Target, the KH type-2 domain of small ribosomal subunit protein uS3 from Saccharolobus solfataricus: IDEYLAKQYYNAEYAGVEVLKTPIGTRVIIYAGRPSMIIGRGGRNIKQLAQIFEKVFGLENPQITITNVE

Starting antibody Fv: VH: QVQLVQSGAEVKKPGASVKVSCKASGYNVLNHLIHWVRQAPGQGLEWMGRILLKLGFTKYAPRLQDRVTMTRDTSTSTVYMELSSLRSEDTAVYYCARLSDSGKTYWGQGTTVTVSS VL: DVVMTQSPLSLPVTLGQPASISCKSSQSLVDDDGINYLNWFQQRPGQSPRRLIYWASKRQSGVPDRFSGSGSGTDFTLKISRVEAEDVGVYYCMQSFQLPYTFGQGTRLEIK

Here is the predicted structure of the unmutated complex.
């Protein structure tokens, strides 16, 4: 996941990812200095990322949070 | 307000290593990227790398990636930059900085590292 | 790596007169939203650098309005409308578009 995000969002100041197991699924916290580049217009990239995390990386019910870093 | 305070000056021989510390204090510093920038005498600035204080994620300049290691201690809000296999051309002032895209910038006071035989 | 080229490298200026510093990048620094990731730093003698301008033209809080930045893509300019004695130092452009971040060579501003 980290390697994928680093390649895909190298221009977003991607700083890292936390993947946390929860009772209802998987929480994915993405740290970036330019979060709008990851979020996309209207949040469309987040929906695509959730599909990729579930389908390609096998995460159960991924819930994505983008955290701004300074 | 954020404040960055660095460790003191160091004199090293070629082939040794140096570890410079940078203590961050202030609001929300755990979610800050701390950058390291160095400046050789009479020369310009060179970006060395960065570390996320909270989780320790790093990125290094390709020229230095084989010799530089950045670590942190969240309990003291301190980052460390270690440069190994020192050469005379590593003589410089080393700065830590918070450089965010649009927020305020904060710089440490600088740490002079002298590498001489 | 993105190469940043400043000119002039030495800039003697009469007190109260304007000054202008050019910075050119080896590739475009503008993103899809039109943001130019070009920064200007000032380093006064014996001090740490400080940022004057971000996003090519935005003045950092606390920076006097006599400092202005302009340009887009690969060509950028820092202007000082009236040079004051405290403006003596070295000025650097820096691109933050991509890693590694890179600086221009610096422009030494002096009062003649």
């Amino acid at each position: 996941i980290d390697e994928y995000l680093a390649k895909q969002y190298y221009n977003a100041e991607y700083a890292g990812v936390e993947v946390l197991k929860t009772p209802i699924g998987t929480r994915v916290i993405i740290y970036a200095g330019r979060p709008s580049m990851i979020i996309g217009r209207g949040g469309r990239n987040i929906k695509q990322l959730a599909q990729i995390f579930e389908k390609v990386f096998g995460l159960e019910n991924p819930q994505i949070t983008i955290t701004n870093v300074e | 307000q954020v404040q960055l305070v660095q460790s003191g000056a160091e004199v090293k021989k070629p082939g040794a290593s140096v570890k410079v510390s940078c203590k961050a204090s202030g609001y929300n510093v755990l979610n800050h990227l701390i950058h390291w920038v160095r400046q050789a005498p009479g020369q310009g600035l060179e970006w060395m790398g960065r570390i996320l204080l909270k989780l320790g994620f790093t990125k290094y300049a390709p020229r230095l990636q084989d010799r530089v290691t950045m670590t942190r201690d969240t309990s003291t809000s301190t980052v460390y930059m270690e440069l190994s296999s020192l050469r005379s051309e590593d003589t410089a002032v080393y700065y830590c900085a918070r450089l965010s895209d649009s927020g305020k910038t904060y710089w440490g006071q600088g740490t002079t590292v002298t590498v001489s035989s | 790596d993105v190469v940043m080229t400043q000119s002039p490298l030495s800039l003697p200026v009469t007190l109260g007169q304007p000054a202008s510093i050019s910075c050119k990048s080896s590739q475009s620094l503008v993103d899809d939203d039109g943001i130019n990731y070009l920064n200007w730093f000032q380093q006064r003698p014996g001090q740490s650098p400080r940022r004057l301008i971000y996003w090519a033209s935005k003045r950092q809080s606390g920076v006097p309005d006599r400092f202005s930045g302009s340009g887009s893509g690969t060509d950028f300019t820092l202007k000082i409308s009236r040079v004051e004695a405290e403006d003596v130092g070295v000025y650097y452009c820096m691109q933050s578009f991509q890693l590694p971040y890179t600086f221009g060579q610096g422009t030494r501003l002096e009062i003649k």

The site combined strands at target A15 to E18, Y31, T67 and N68 with loops bearing E13, R34 and the terminal V69 and E70. Heavy-chain L52, L55 and F57 covered the strand surface, while heavy-chain CDR1 and CDR3 gathered around target E70. Both antibody chains met target E13 and R34.

Numbering is sequential along each chain. All structures and effects on binding were computational judgments of a modelled interface, not measurements.

The first variant, heavy-chain N31->E with light-chain Y101->R, was a slightly better predicted binder and became the current lead. The glutamate preserved a backbone hydrogen bond to target E70. The arginine exchanged a hydrogen bond to target E13 for a salt bridge but approached the positive target R34, so repulsion may have partly offset attraction.

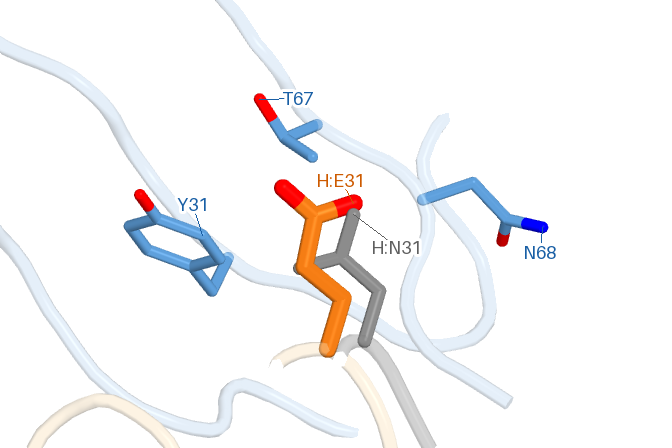
Heavy-chain N31->E is shown near target Y31, T67 and N68, with the old side chain gray, the new one orange and target residues blue. These views use one predicted model apiece and draw its polar contacts as dashes; the description keeps to bonds found in a majority of the models.

Heavy-chain L55->F and K59->Y with light-chain F97->Q were predicted to destabilize the complex greatly. The leucine had rested against target E18 and Y31, whereas the other two residues only grazed the target. A rigid ring may have fitted poorly in its place, but the variant could not be positioned reliably enough to tell.

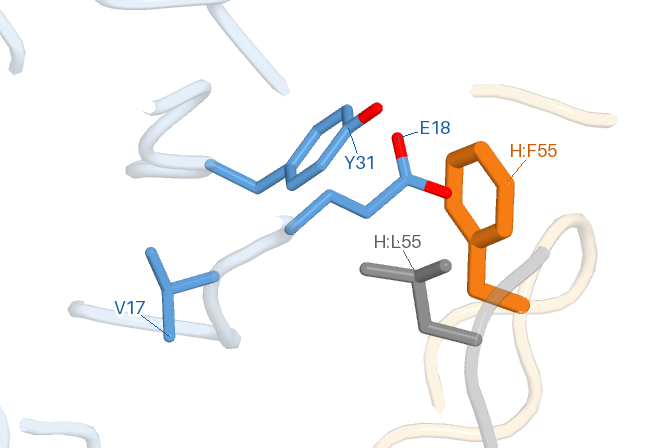
Heavy-chain L55->F is shown beside target V17, E18 and Y31.

Heavy-chain L55->A with light-chain S96->D was probably a poorer predicted binder. The aspartate kept a backbone hydrogen bond to target R34 and added a salt bridge. Alanine, however, lost target Y31 and scarcely reached E18, which may have outweighed the new charge pair.

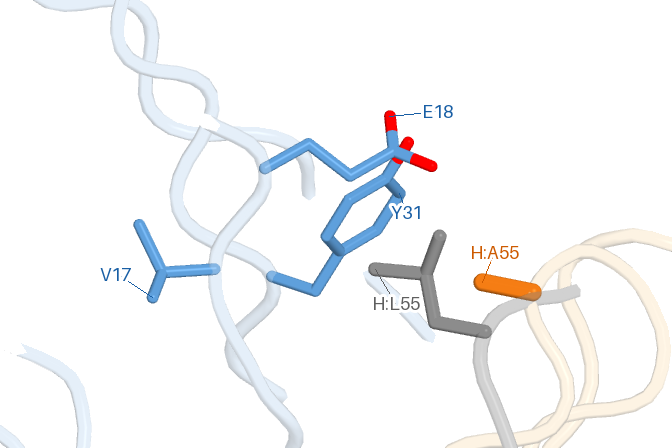
Heavy-chain L55->A is shown beside target V17, E18 and Y31.

Heavy-chain E31->D and L55->N with light-chain R101->Y left predicted binding about unchanged, and the current lead stood. Aspartate retained the backbone bond to target E70, and tyrosine replaced the salt bridge to target E13 with a hydrogen bond and packing. Asparagine gave up the leucine's packing but hydrogen-bonded to the backbone of target A15, possibly a compensating contact.

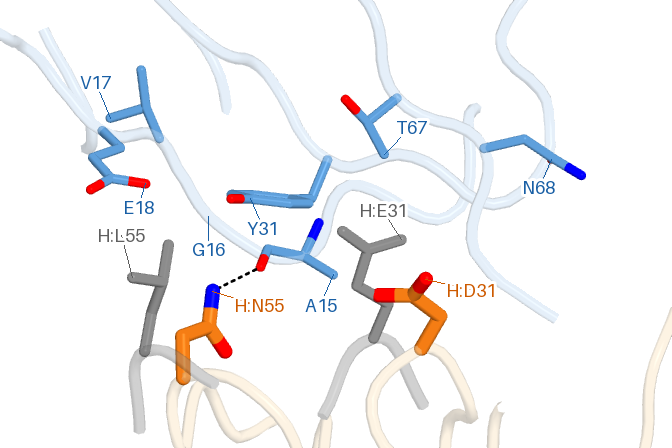
Heavy-chain E31->D and L55->N appear with target A15 to E18, Y31, T67 and N68.

Combining heavy-chain L55->N with light-chain Y37->R and Q60->D gave a far poorer predicted binder. Light-chain Y37 had lain against target R34, while light-chain Q60 had no lasting contact. No dependable binding arrangement emerged, leaving the cause unresolved.

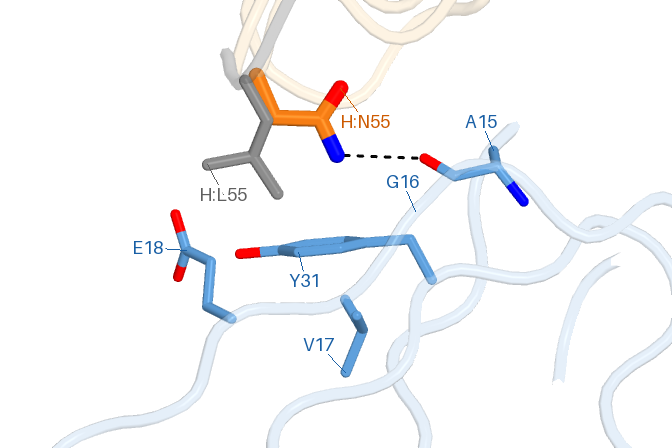
Heavy-chain L55->N appears with target A15 to E18 and Y31.

Heavy-chain R50->Y with light-chain Y37->R was predicted to destabilize the complex slightly. The new tyrosine preserved a hydrogen bond to the backbone of target Y14 and added packing on E13. The new arginine still touched target R34 but brought a like charge beside it, and heavy-chain D101 lost its salt bridge to that residue. The cost may have arisen there.

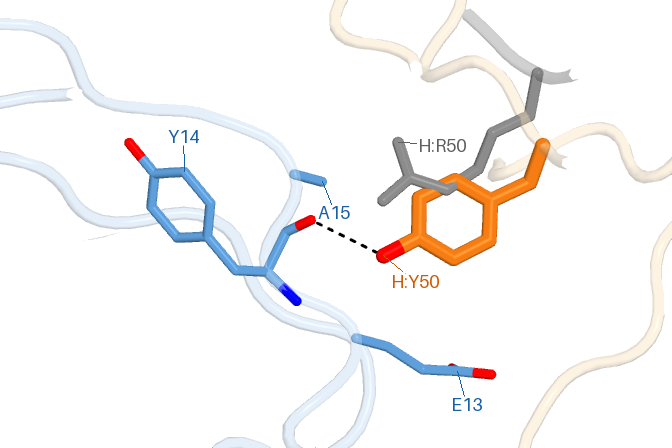
Heavy-chain R50->Y is drawn with target E13, Y14 and A15.

Heavy-chain L55->N and F57->Y with light-chain Y37->R made no appreciable difference to predicted binding and were not kept. Asparagine again bonded to the backbone of target A15, and the aromatic contact shifted from target D2 and G16 to Y14, A15 and G16. The arginine again lay beside target R34, but light-chain D31 gained a salt bridge to that residue, perhaps easing the repulsion.

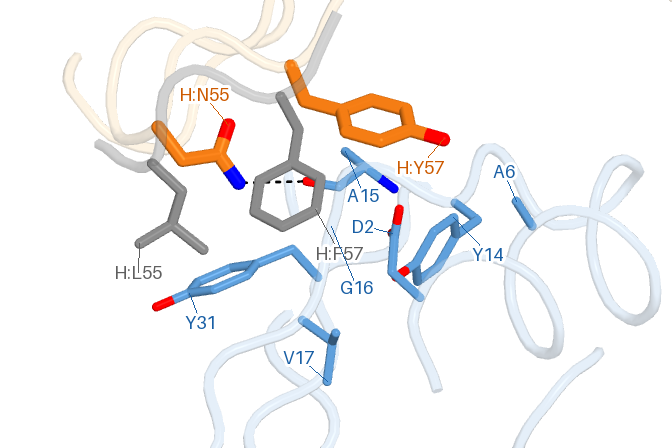
Heavy-chain F57->Y and L55->N are drawn with target D2, A6, Y14 to V17 and Y31.

The variant carrying heavy-chain K59->Q and R98->H was a poorer predicted binder. Glutamine, like the lysine, only brushed the target. Histidine stayed against target E70 and added a hydrogen bond to its backbone, so the direct contacts did not explain the decline. Indirect losses may have mattered, since heavy-chain H32 left target E70, and heavy-chain L33 and L52 left target A15.

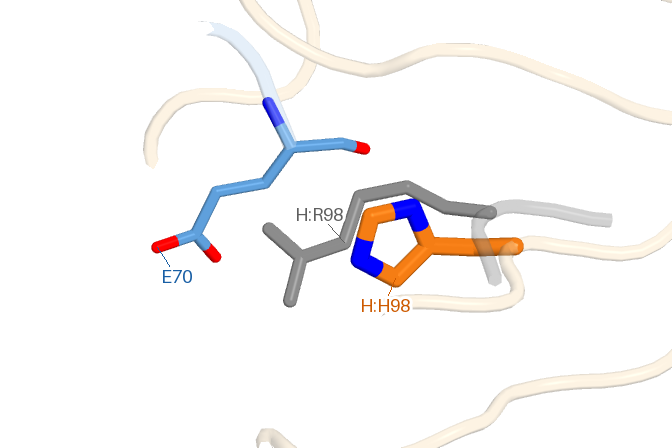
Heavy-chain R98->H is shown beside target E70.

Heavy-chain L52->W with light-chain Y37->Q and R101->H was predicted to destabilize the complex severely. The leucine had contacted target A15 and Y31, the tyrosine had covered target R34, and the arginine had paired with target E13. Tryptophan may have been too bulky, but without a trustworthy model of the complex the three effects could not be separated.

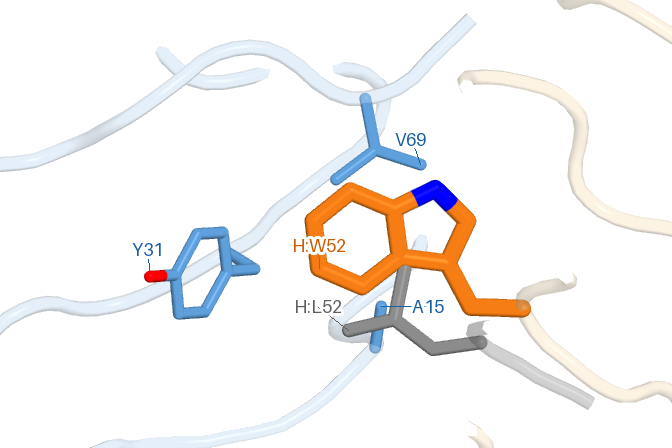
Heavy-chain L52->W is shown among target A15, Y31 and V69.

Heavy-chain E31->T and L55->A with light-chain F97->L yielded a poorer predicted binder. Threonine kept the backbone bond to target E70, and the light-chain position remained at the edge of target R34. Alanine again surrendered the packing on target E18 and Y31, while heavy-chain K54 lost its hydrogen bond to target Y31. Both variants with this alanine thus suggested a cost to uncovering the strands.

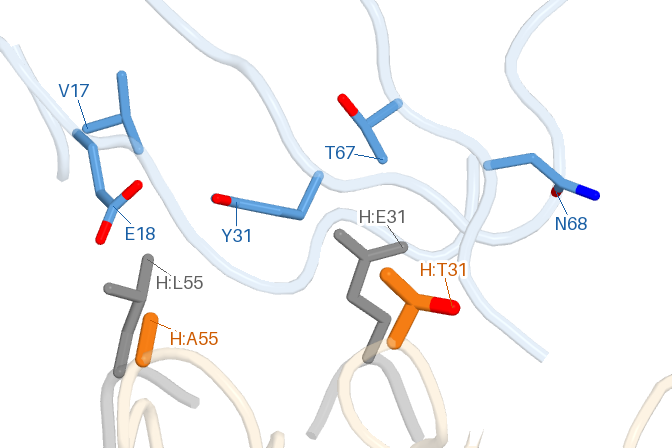
Heavy-chain E31->T and L55->A appear with target V17, E18, Y31, T67 and N68.

Heavy-chain H32->R and F57->Y with light-chain R101->Y were predicted to stabilize the complex, and this variant became the current lead. Where histidine had touched target E70, the longer arginine hydrogen-bonded to the backbone of target N68. The backbone pairing shifted too, as heavy-chain E31 and L33 released target E70 and L33 bonded to target V69. Heavy-chain Y57 added target A15 to its contacts, and light-chain Y101 packed and hydrogen-bonded with target E13. Both tyrosines had appeared in neutral variants, hinting at a role for the arginine without isolating it.

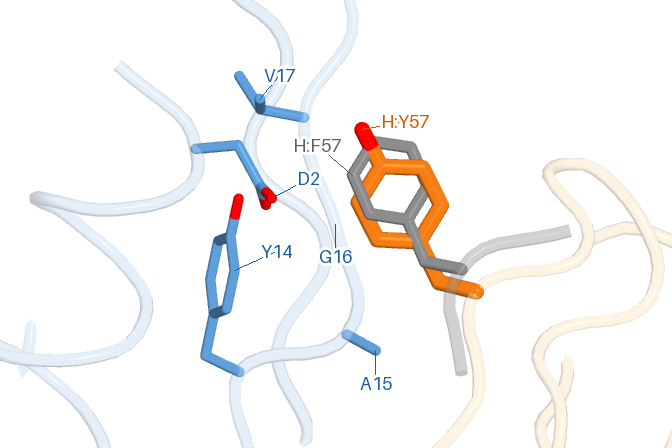
Heavy-chain F57->Y appears with target D2 and Y14 to V17.

Heavy-chain R50->Y and S100->P with light-chain L99->S produced a far better predicted binder, which took over as the current lead. Tyrosine traded a salt bridge with target E13 for packing and kept the bond to the backbone of target Y14. Proline remained against target E70 and may have stiffened its own loop. Whereas the light-chain leucine had merely skimmed target E13, serine lay against target Y10 and made a backbone hydrogen bond to it. The gain belonged to the combination.

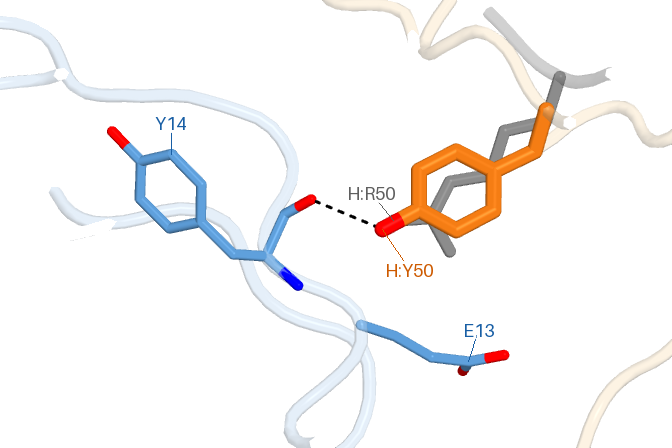
Heavy-chain R50->Y is drawn with target E13 and Y14.

Heavy-chain Y57->F and P100->S were predicted to destabilize the complex. Phenylalanine still covered target Y14 to G16, and serine still touched target E70, so local packing offered little explanation. Heavy-chain R32 did lose its bond to target N68, suggesting that the hydroxyl, the proline or both supported the wider arrangement.

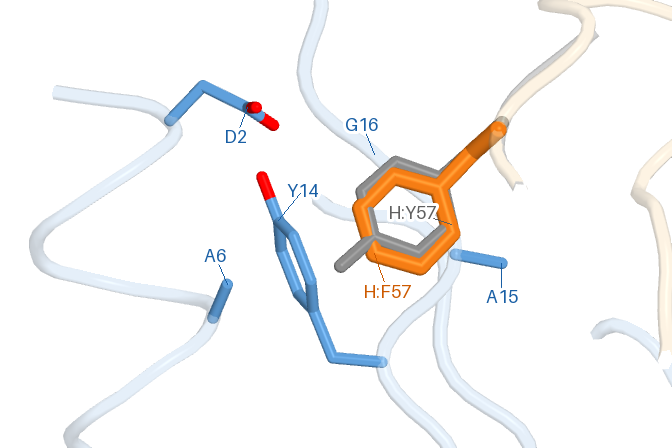
Heavy-chain Y57->F is drawn with target D2, A6 and Y14 to G16.

Heavy-chain Y50->R, K54->A and Y57->F gave a far poorer predicted binder. Arginine restored the salt bridge to target E13, but alanine lost the lysine's hydrogen bond and packing with target Y31, and phenylalanine touched target Y31 instead of Y14. Heavy-chain L33, L52 and L55 also lost contact with target E13, A15 and G16, respectively. The charge pair apparently could not compensate for this looser fit.

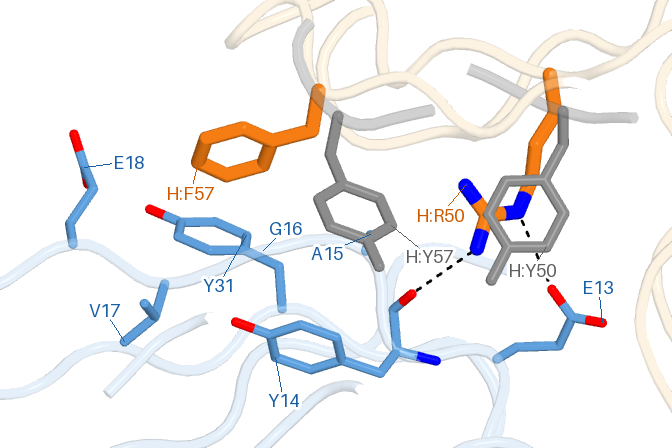
Heavy-chain Y57->F and Y50->R are shown with target E13 to E18 and Y31.

The best design overall carried heavy-chain N31->E, H32->R, R50->Y, F57->Y and S100->P, together with light-chain L99->S. It was a far better predicted binder than the start, and its interface was modelled with confidence.

Final sequence: VH: QVQLVQSGAEVKKPGASVKVSCKASGYNVLERLIHWVRQAPGQGLEWMGYILLKLGYTKYAPRLQDRVTMTRDTSTSTVYMELSSLRSEDTAVYYCARLPDSGKTYWGQGTTVTVSS VL: DVVMTQSPLSLPVTLGQPASISCKSSQSLVDDDGINYLNWFQQRPGQSPRRLIYWASKRQSGVPDRFSGSGSGTDFTLKISRVEAEDVGVYYCMQSFQSPYTFGQGTRLEIK

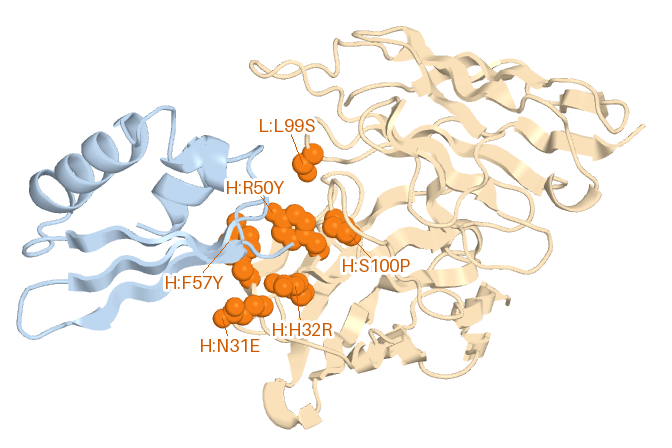
The whole final complex is shown with the target pale blue, the binder pale orange and side chains that differ from the start as orange spheres.

The predictions favored close coverage of the target's strands, anchored by hydrogen bonds. In the heavy chain, this meant leucines at 52 and 55, lysine at 54 against target Y31, and tyrosines at 50 and 57 along target E13 to G16. The target's terminal segment was held by the long hydrogen-bond donor of heavy-chain R32, the backbone of heavy-chain L33 and the rigid ring of heavy-chain P100. Light-chain S99 and Y101 met target Y10 and E13, while target R34 had an aromatic neighbor in light-chain Y37 and an acidic partner in heavy-chain D101.

Because replacements always came in groups, the cautions were tentative. The predictions disfavored variants with alanine at heavy-chain 54 or 55, larger rings at heavy-chain 52 or 55, or histidine at heavy-chain 98, and no variant that replaced light-chain Y37 improved on the current lead. Added salt bridges did not reliably raise predicted affinity, especially when packing on the strands was lost.